The target is a GIY-YIG domain-containing protein from Archaea.

Target sequence: MDSNELSLLLKGISDWRPFTEYTIRRAPTRPGVYVIRMAGGRRFGRLRGESDILYIGSTEAKKGLRQRLRQYLHPGPTQWTNKRVNQLAKKYEMEVAWYPCDEAGNLEHQLLRRYLEQHDELPPLNHASRKRLKKTLVETIKVSDEGIPEGFSVNNED

Starting minibinder sequence: DDDDDDDDEKEEEEEDKYYMKTFKRILRMAEKTKNYPRYKDELDIMYIIAKASGNEKALKEMQKAKGKVKKKLQ

Modelled complex:
């Protein structure tokens, strides 16, 4: 799964913006899913195929997408994933897109499952969520080629 | 009490092992296919991610392994 396929699955997640303070200050204060990619059509190899997606995440916190994304730009001393995202942003031009929704954690897991099935591995920065994913992904959640997995409340134009 | 904010803060050592293993696996693919440029960005991404952890021994091992493979492919 690359960013083009993702945009087809989530028709609202096609507005890729630079991964910067300016962008993140304009993110919604709602729950949702977000995706970080390499900018400029830059792709990298996977065990199977290629992708430009570096990270898929979500937040169901009250402060929403804006606060969660801001943490990547201002990582605390023990927030290792945030530090890794921040360090990668210093080397590569990265972009972010988001999809506000209520059941963001479930949607995140569905997207990561699809990614895993296509590439035999998670996005490079998603290492820490593998334990959580294994428990949830075993519970048989279907993902159609046409859109959002059944049973999730998300914006879908169809 | 959102787990997304803190879910990886205490697993640094296991994460370093993951990134080292992944780096070596990708490097082996580059050697086997004789196509290092195909995998260069992926290797650099893994190295940068591991570097954020500050494990200098692991970083030196990664660089040594990379140099060895690049020399074989010349």
């Amino acid at each position: 799964m690359d960013s083009n396929e993702l945009s087809l699955l989530l028709k609202g997640i096609s507005d890729w913006r630079p991964f910067t303070e300016y962008t993140i200050r304009r993110a919604p204060t709602r729950p949702g899913v977000y995706v970080i990619r390499m900018a400029g059509g830059r792709r990298f190899g996977r065990l199977r195929g290629e992708s430009d997606i570096l990270y898929i995440g979500s937040t169901e916190a009250k402060k929403g997408l804006r606060q969660r994304l801001r943490q990547y730009l201002h990582p605390g001393p023990t927030q290792w994933t945030n530090k890794r995202v921040n360090q990668l942003a210093k080397k590569y031009e990265m972009e972010v897109a988001w999809y506000p929704c209520d059941e963001a954690g479930n949607l995140e897991h569905q997207l990561l499952r699809r990614y895993l099935e296509q590439h035999d591995e998670l996005p490079p920065l998603n290492h820490a969520s593998r334990k959580r994913l294994k428990k949830t992904l075993v519970e048989t959640i279907k993902v159609s080629d046409e859109g959002i997995p059944e049973g999730f409340s998300v914006n879908n134009e169809d | 009490d959102d787990d997304d904010d803190d879910d990886d803060e205490k697993e640094e050592e296991e994460e370093d092992k993951y990134y080292m293993k992944t780096f070596k696996r990708i490097l082996r693919m580059a050697e086997k296919t004789k196509n290092y440029p195909r995998y260069k960005d992926e290797l650099d991404i893994m190295y940068i991610i591991a570097k954020a952890s500050g494990n200098e021994k692991a970083l030196k091992e990664m660089q040594k392994a990379k140099g060895k493979v690049k020399k074989k492919l010349q």

All structures and binding changes here are computed predictions, not measurements.

Against the starting baseline, p.Asp4Glu likely ties on binding. In the binder's N-terminal loop, Asp4 makes a backbone hydrogen bond to target Arg68 and a salt bridge to Arg132, but sits near the like-charged Glu108. The longer glutamate only grazes the target. Losing attraction and repulsion together may even out, and the baseline stands.

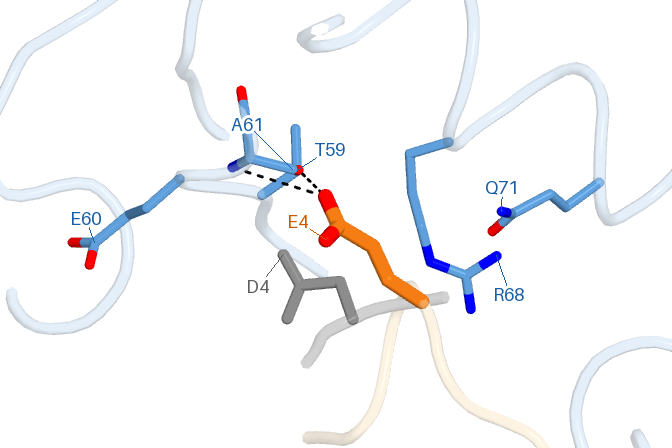
The p.Asp4Glu swap near target Thr59, Ala61 and Arg68, with the old side chain gray, the new one orange and target residues blue. In every panel, a dashed line is a polar contact in that particular model; the text counts only contacts that most of the models share.

In silico, the combination of p.Asp5Glu, p.Asp7Ser, p.Glu11Gln and p.Glu14Asn should not alter affinity. Binder loop positions 5 and 7 have little or no hold on the target before or after. In the first helix, the neutral amides give up the salt bridges from Glu11 and Glu14 to target Lys131. The binder resettles and its Glu42 gains contact with target Phe44 and Gly45, perhaps compensating. None of the swaps is kept.

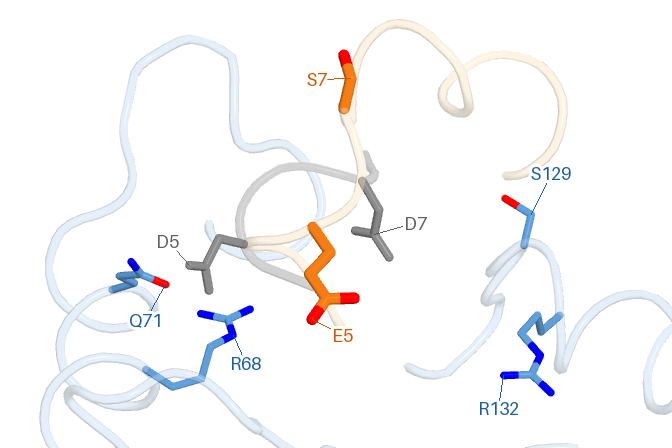
The p.Asp7Ser and p.Asp5Glu swaps with target Arg68, Gln71, Ser129 and Arg132.

The p.Asp2Val swap is predicted to spare affinity. Binder Asp2 only brushes target Thr59, and valine does no more against Gln71. Neither a charged nor a hydrophobic side chain finds a real partner in this arrangement of the loop, so the baseline stays.

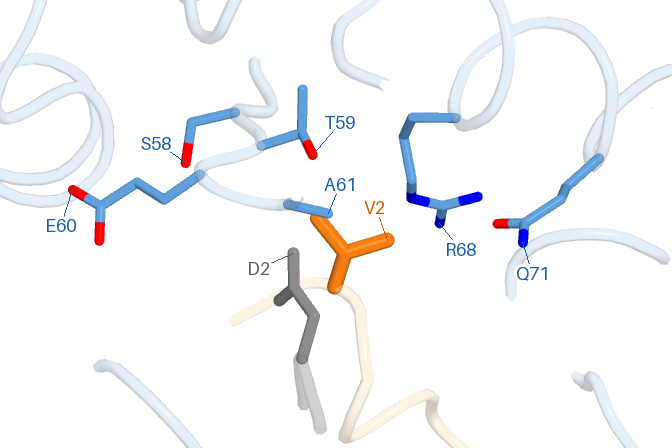
The p.Asp2Val swap with target Thr59, Arg68 and Gln71.

Against the baseline, p.Tyr19Ile likely ties. Tyr19, in the binder's first helix, rests against target Arg84 and His127, while the shorter, branched isoleucine just reaches Arg84. The binder moves and its Glu42 meets target Phe44. The aromatic ring seems dispensable at this stage, but the swap is not adopted.

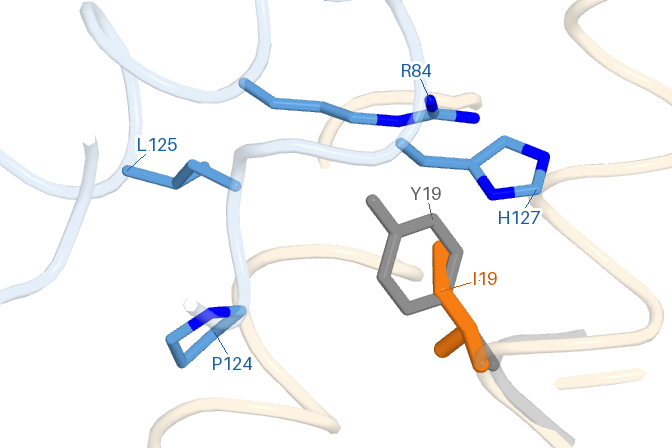
The p.Tyr19Ile swap with target Arg84, Pro124, Leu125 and His127.

In silico, p.Asp4Ser should leave affinity about where it is. The small, neutral serine gives up binder Asp4's links to target Arg68 and Arg132, along with its unfavorable closeness to Glu108. As with glutamate, this suggests that Asp4's contacts are worth little on balance. The baseline is unchanged.

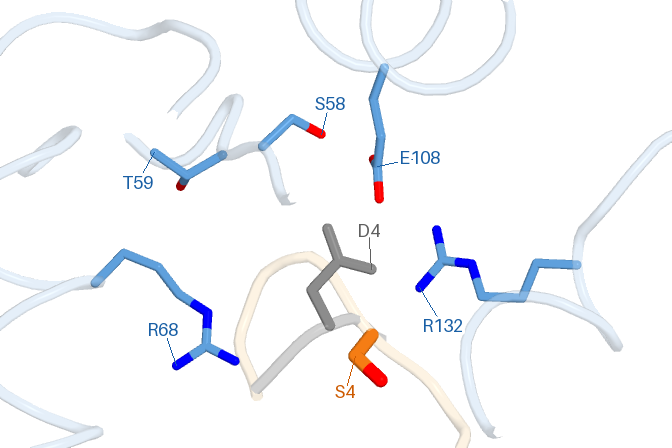
The p.Asp4Ser swap with target Arg68, Glu108 and Arg132.

Together, p.Asp2Ile, p.Tyr18His, p.Arg25Trp and p.Ser53Glu are predicted to compromise affinity. In the baseline, binder Asp2 is scarcely engaged, Tyr18 leans on target His127, Arg25 meets target Leu47 and pairs with Glu121, and Ser53 hydrogen-bonds to target Arg84. The candidate cannot be placed reliably on the target, so its contacts are unknown and no single swap can be blamed. It is dropped.

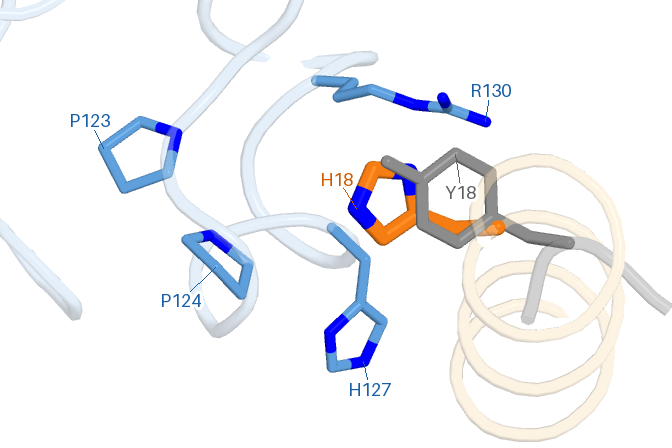
The p.Tyr18His swap, laid onto the earlier design's pose, with target Pro123, Pro124, His127 and Arg130.

Against the baseline, p.Glu9Ser likely makes little difference to binding. Position 9, early in the binder's first helix, has no lasting target contact with either side chain. The binder moves and its Met29 leaves target Leu47, at no evident cost. Glu9 stays.

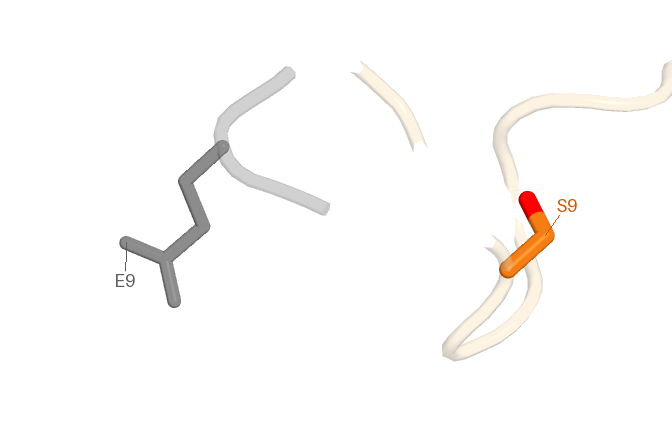
The p.Glu9Ser swap, with no target residue close enough to draw.

In silico, p.Asp5Glu on its own should not change affinity. Binder Asp5 skims target Arg68, Gln71, Gln79 and Asn82, and after some repositioning the glutamate skims Tyr55 instead. Trading one loose placement for another seems to gain nothing, and the baseline holds.

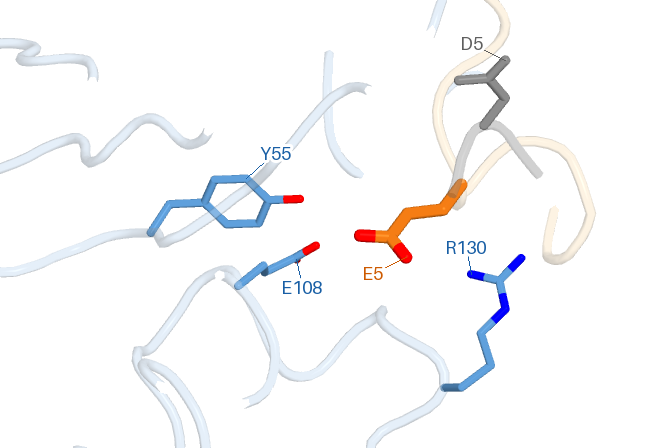
The p.Asp5Glu swap with target Tyr55, Glu108 and Arg130.

The p.Asp7Met swap is predicted to boost affinity greatly. Binder Asp7 has no stable partner, whereas Met7 lies against target Trp80 and forms a backbone-to-backbone hydrogen bond with Thr78. Nearby, binder Asp5 now hydrogen-bonds to target Thr81. Methionine's flexible, nonpolar chain suits an indole ring and probably anchors the loop, something the small polar serine did not do in its earlier combination. This candidate becomes the baseline.

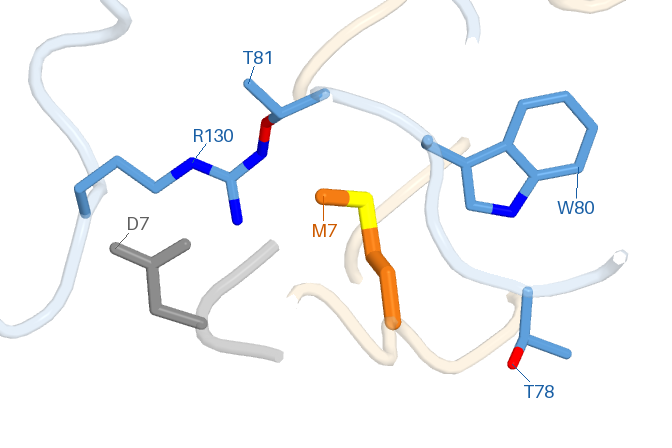
The p.Asp7Met swap with target Thr78, Trp80 and Thr81.

Against the new baseline, p.Asp1Asn likely wins on binding. Binder Asp1 forms a salt bridge with target Arg132 but also sits close to the acidic Glu108. Asn1 rests on target Ser58, hydrogen-bonds to Glu60, and bonds through its backbone to Glu108 and Arg132. Binder Asp2 also gains hydrogen bonds to target Tyr34 and Tyr55. A neutral amide plausibly fits better here because it can donate hydrogen bonds to acids without repelling them. The swap is carried forward.

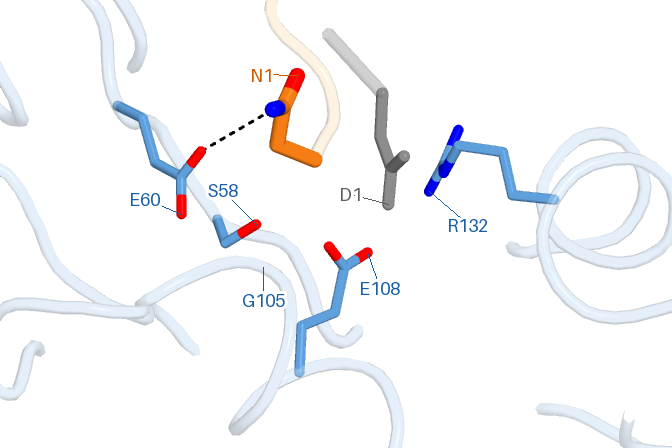
The p.Asp1Asn swap with target Ser58, Glu60, Glu108 and Arg132.

In silico, p.Tyr18Glu should lower affinity sharply. Glutamate trades the tyrosine's contact with target His127 for a salt bridge to Arg130. Binder Glu15 also loses its hydrogen bond to His127, and binder Asn1 loses its bonds to target Glu60 and Arg132. The ring may help seat the first helix in a way that a charge pair cannot. Tyr18 is retained.

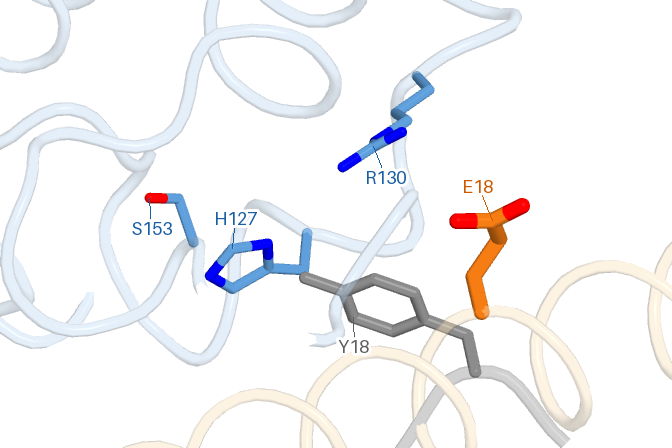
The p.Tyr18Glu swap with target His127, Arg130 and Ser153.

The p.Asp6Thr swap is expected to spare affinity. Binder Asp6 hydrogen-bonds to target Thr78, while threonine makes only glancing contact with Thr78 and Gln79. That bond appears to matter little, perhaps because neighboring Asp5 and Met7 already hold this stretch of loop. The baseline stays.

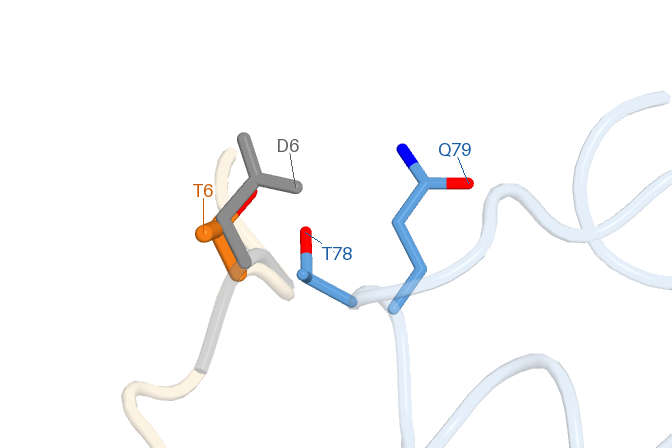
The p.Asp6Thr swap with target Thr78 and Gln79.

Against the baseline, the set of p.Asp3Ser, p.Glu14Asp, p.Glu15Leu and p.Asp16Phe likely loses by a wide margin. Ser3 lacks Asp3's hydrogen bonds to target Thr59 and the Glu60 backbone. Leu15 touches target Ala128 and Ser129 but cannot make Glu15's side-chain bond to His127. Binder positions 14 and 16 are peripheral before and after. The binder also moves, and its Asn1 changes partners. Lost polar contacts are a plausible cause, though the swaps cannot be separated, and all are discarded.

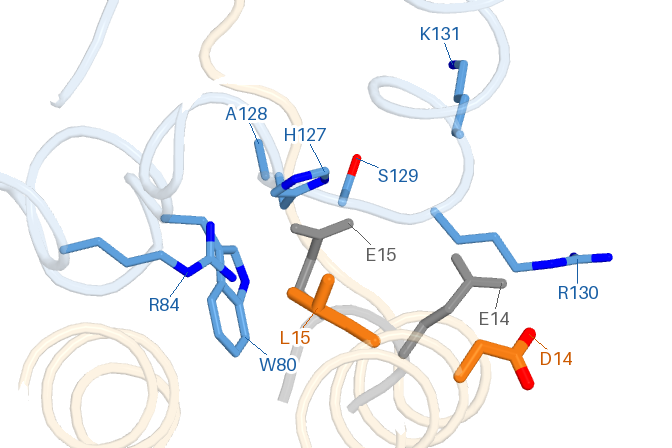
The p.Glu15Leu and p.Glu14Asp swaps with target His127, Ala128, Ser129, Arg130 and Lys131.

In silico, p.Asp5Ser should lower affinity substantially. Binder Asp5 now hydrogen-bonds to the backbone of target Trp80, Thr81 and Asn82, an arrangement typical of a carboxylate capping the start of a helix. Serine holds none of this. Binder Asp4 moves in toward Thr81, while Asn1 and Asp2 lose hydrogen bonds. The earlier tie with glutamate came before this network formed, so the position's importance seems to depend on the anchored loop. Asp5 stays.

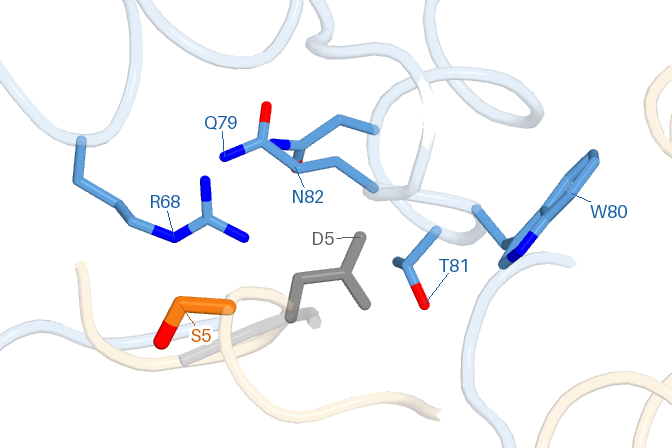
The p.Asp5Ser swap with target Gln79, Trp80, Thr81 and Asn82.

Combined, p.Asn1Tyr, p.Glu14Gly, p.Tyr18Phe and p.Ala52Glu are predicted to compromise affinity severely. The binder sits in a different orientation. Its bulky Tyr1 keeps none of Asn1's contacts, and Gly14, a poor helix former, has no partner. Phe18 still meets target His127 and adds Arg84, while Glu52, in the second helix, leaves target Arg84 and pairs with Lys91. Losing the N-terminal hold may contribute, but no swap is isolated. The baseline remains.

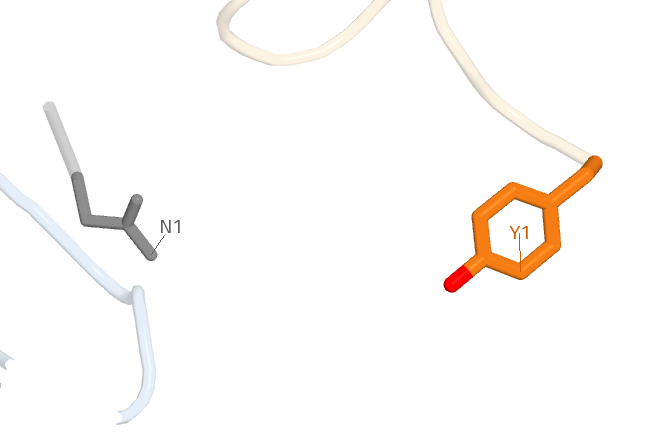
The p.Asn1Tyr swap, with no target residue close enough to draw.

Against the baseline, p.Tyr18Pro likely loses heavily. Proline still touches target His127, but it has no aromatic ring and no backbone NH to support the helix. The binder is displaced, and its Asn1 and Asp5 lose some of their contacts despite new salt bridges elsewhere. Together with the glutamate result, this suggests that Tyr18 helps position the binder as a whole. The swap is rejected.

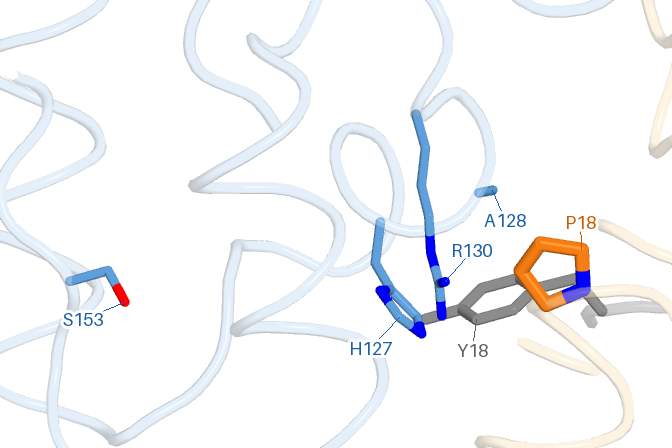
The p.Tyr18Pro swap with target His127, Ala128 and Arg130.

In silico, the combination of p.Asp6Thr, p.Ile26Leu, p.Ile49Ala and p.Ala52Val should raise affinity. In the binder's second helix, Ala49 gives up isoleucine's reach to target Pro124 and Leu125, but stays against Arg84 and adds a backbone hydrogen bond to it. Val52 meets target Trp80, Lys83 and Arg84, where alanine met Arg84 and Gln87. Shrinking one side chain and enlarging the other may let the helix fit more closely. Binder position 26 stays off the interface and p.Asp6Thr tied alone, which points toward this pair without proving it. All four swaps enter the baseline.

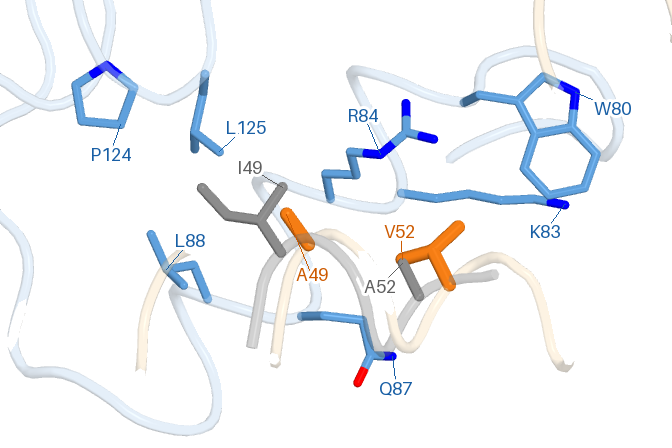
The p.Ala52Val and p.Ile49Ala swaps with target Trp80, Lys83, Arg84, Gln87, Pro124 and Leu125.

The p.Ser53Thr swap is predicted to compromise affinity. Binder Ser53 no longer holds the target in this baseline, and threonine only brushes target Arg84. However, the salt bridges from binder Glu12 and Asp16 to Arg84 disappear, as does the bond from binder Asn1 to target Glu60. The extra methyl may disturb the arginine, though the local contacts do not explain the distant loss. Ser53 stays.

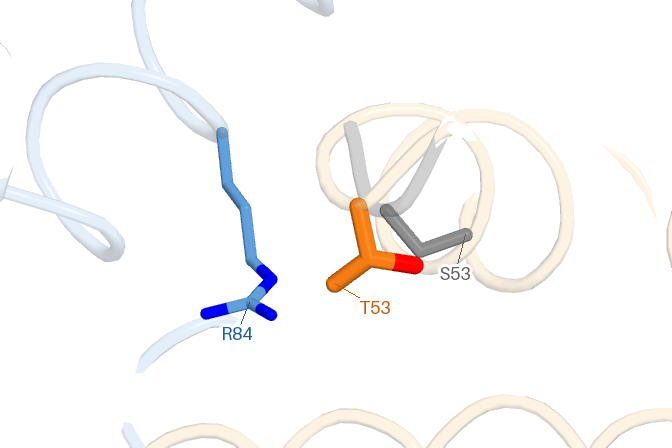
The p.Ser53Thr swap with target Arg84.

The best design overall carries p.Asp1Asn, p.Asp6Thr, p.Asp7Met, p.Ile26Leu, p.Ile49Ala and p.Ala52Val. Its interface is modelled with confidence, and it is predicted to bind far better than the start.

Final sequence: NDDDDTMDEKEEEEEDKYYMKTFKRLLRMAEKTKNYPRYKDELDIMYIAAKVSGNEKALKEMQKAKGKVKKKLQ

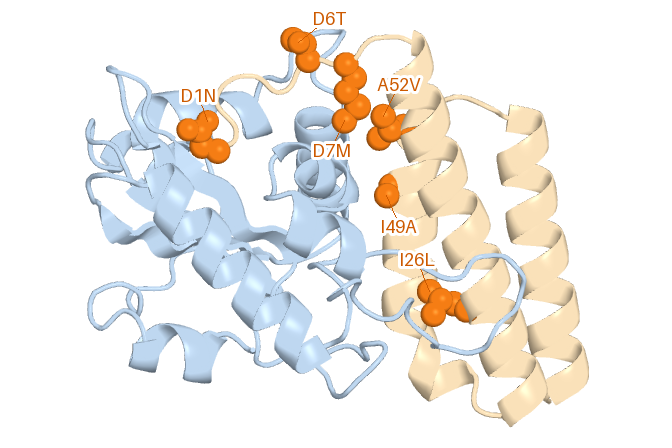
The final complex, with the target pale blue, the binder pale orange and side chains that differ from the start as orange spheres.

The predictions favor a binder whose N-terminal loop is firmly anchored. That means a flexible hydrophobic residue at position 7 against target Trp80, an aspartate at 5 by target Thr81 and Asn82, and a small neutral amide at 1 between target Glu60 and Glu108. Binder Asp2 and Asp3 add hydrogen bonds to the target strands around Tyr55 and Thr59. Positions 4, 6 and 9 appear tolerant in the backgrounds tried.

In the first helix, the predictions favor tyrosine at 18 against target His127, with binder Glu15 bonding alongside and binder Glu12 and Asp16 pairing with target Arg84. In the second, they favor alanine at 49 and valine at 52, tried only together, and serine at 53. Binder Ile45, Met46 and Ile48 cover the patch around target Phe44, Leu88, Tyr92 and Pro124, while binder Asp41 and Glu42 pair with target Arg42 and Arg46, although none of these was varied.

The predictions disfavor an acid at position 1, serine at 5 once the loop is anchored, glutamate or proline at 18, and threonine at 53. They also give little reason to trade an established contact for a new salt bridge, since candidates that did so are expected to bind less well.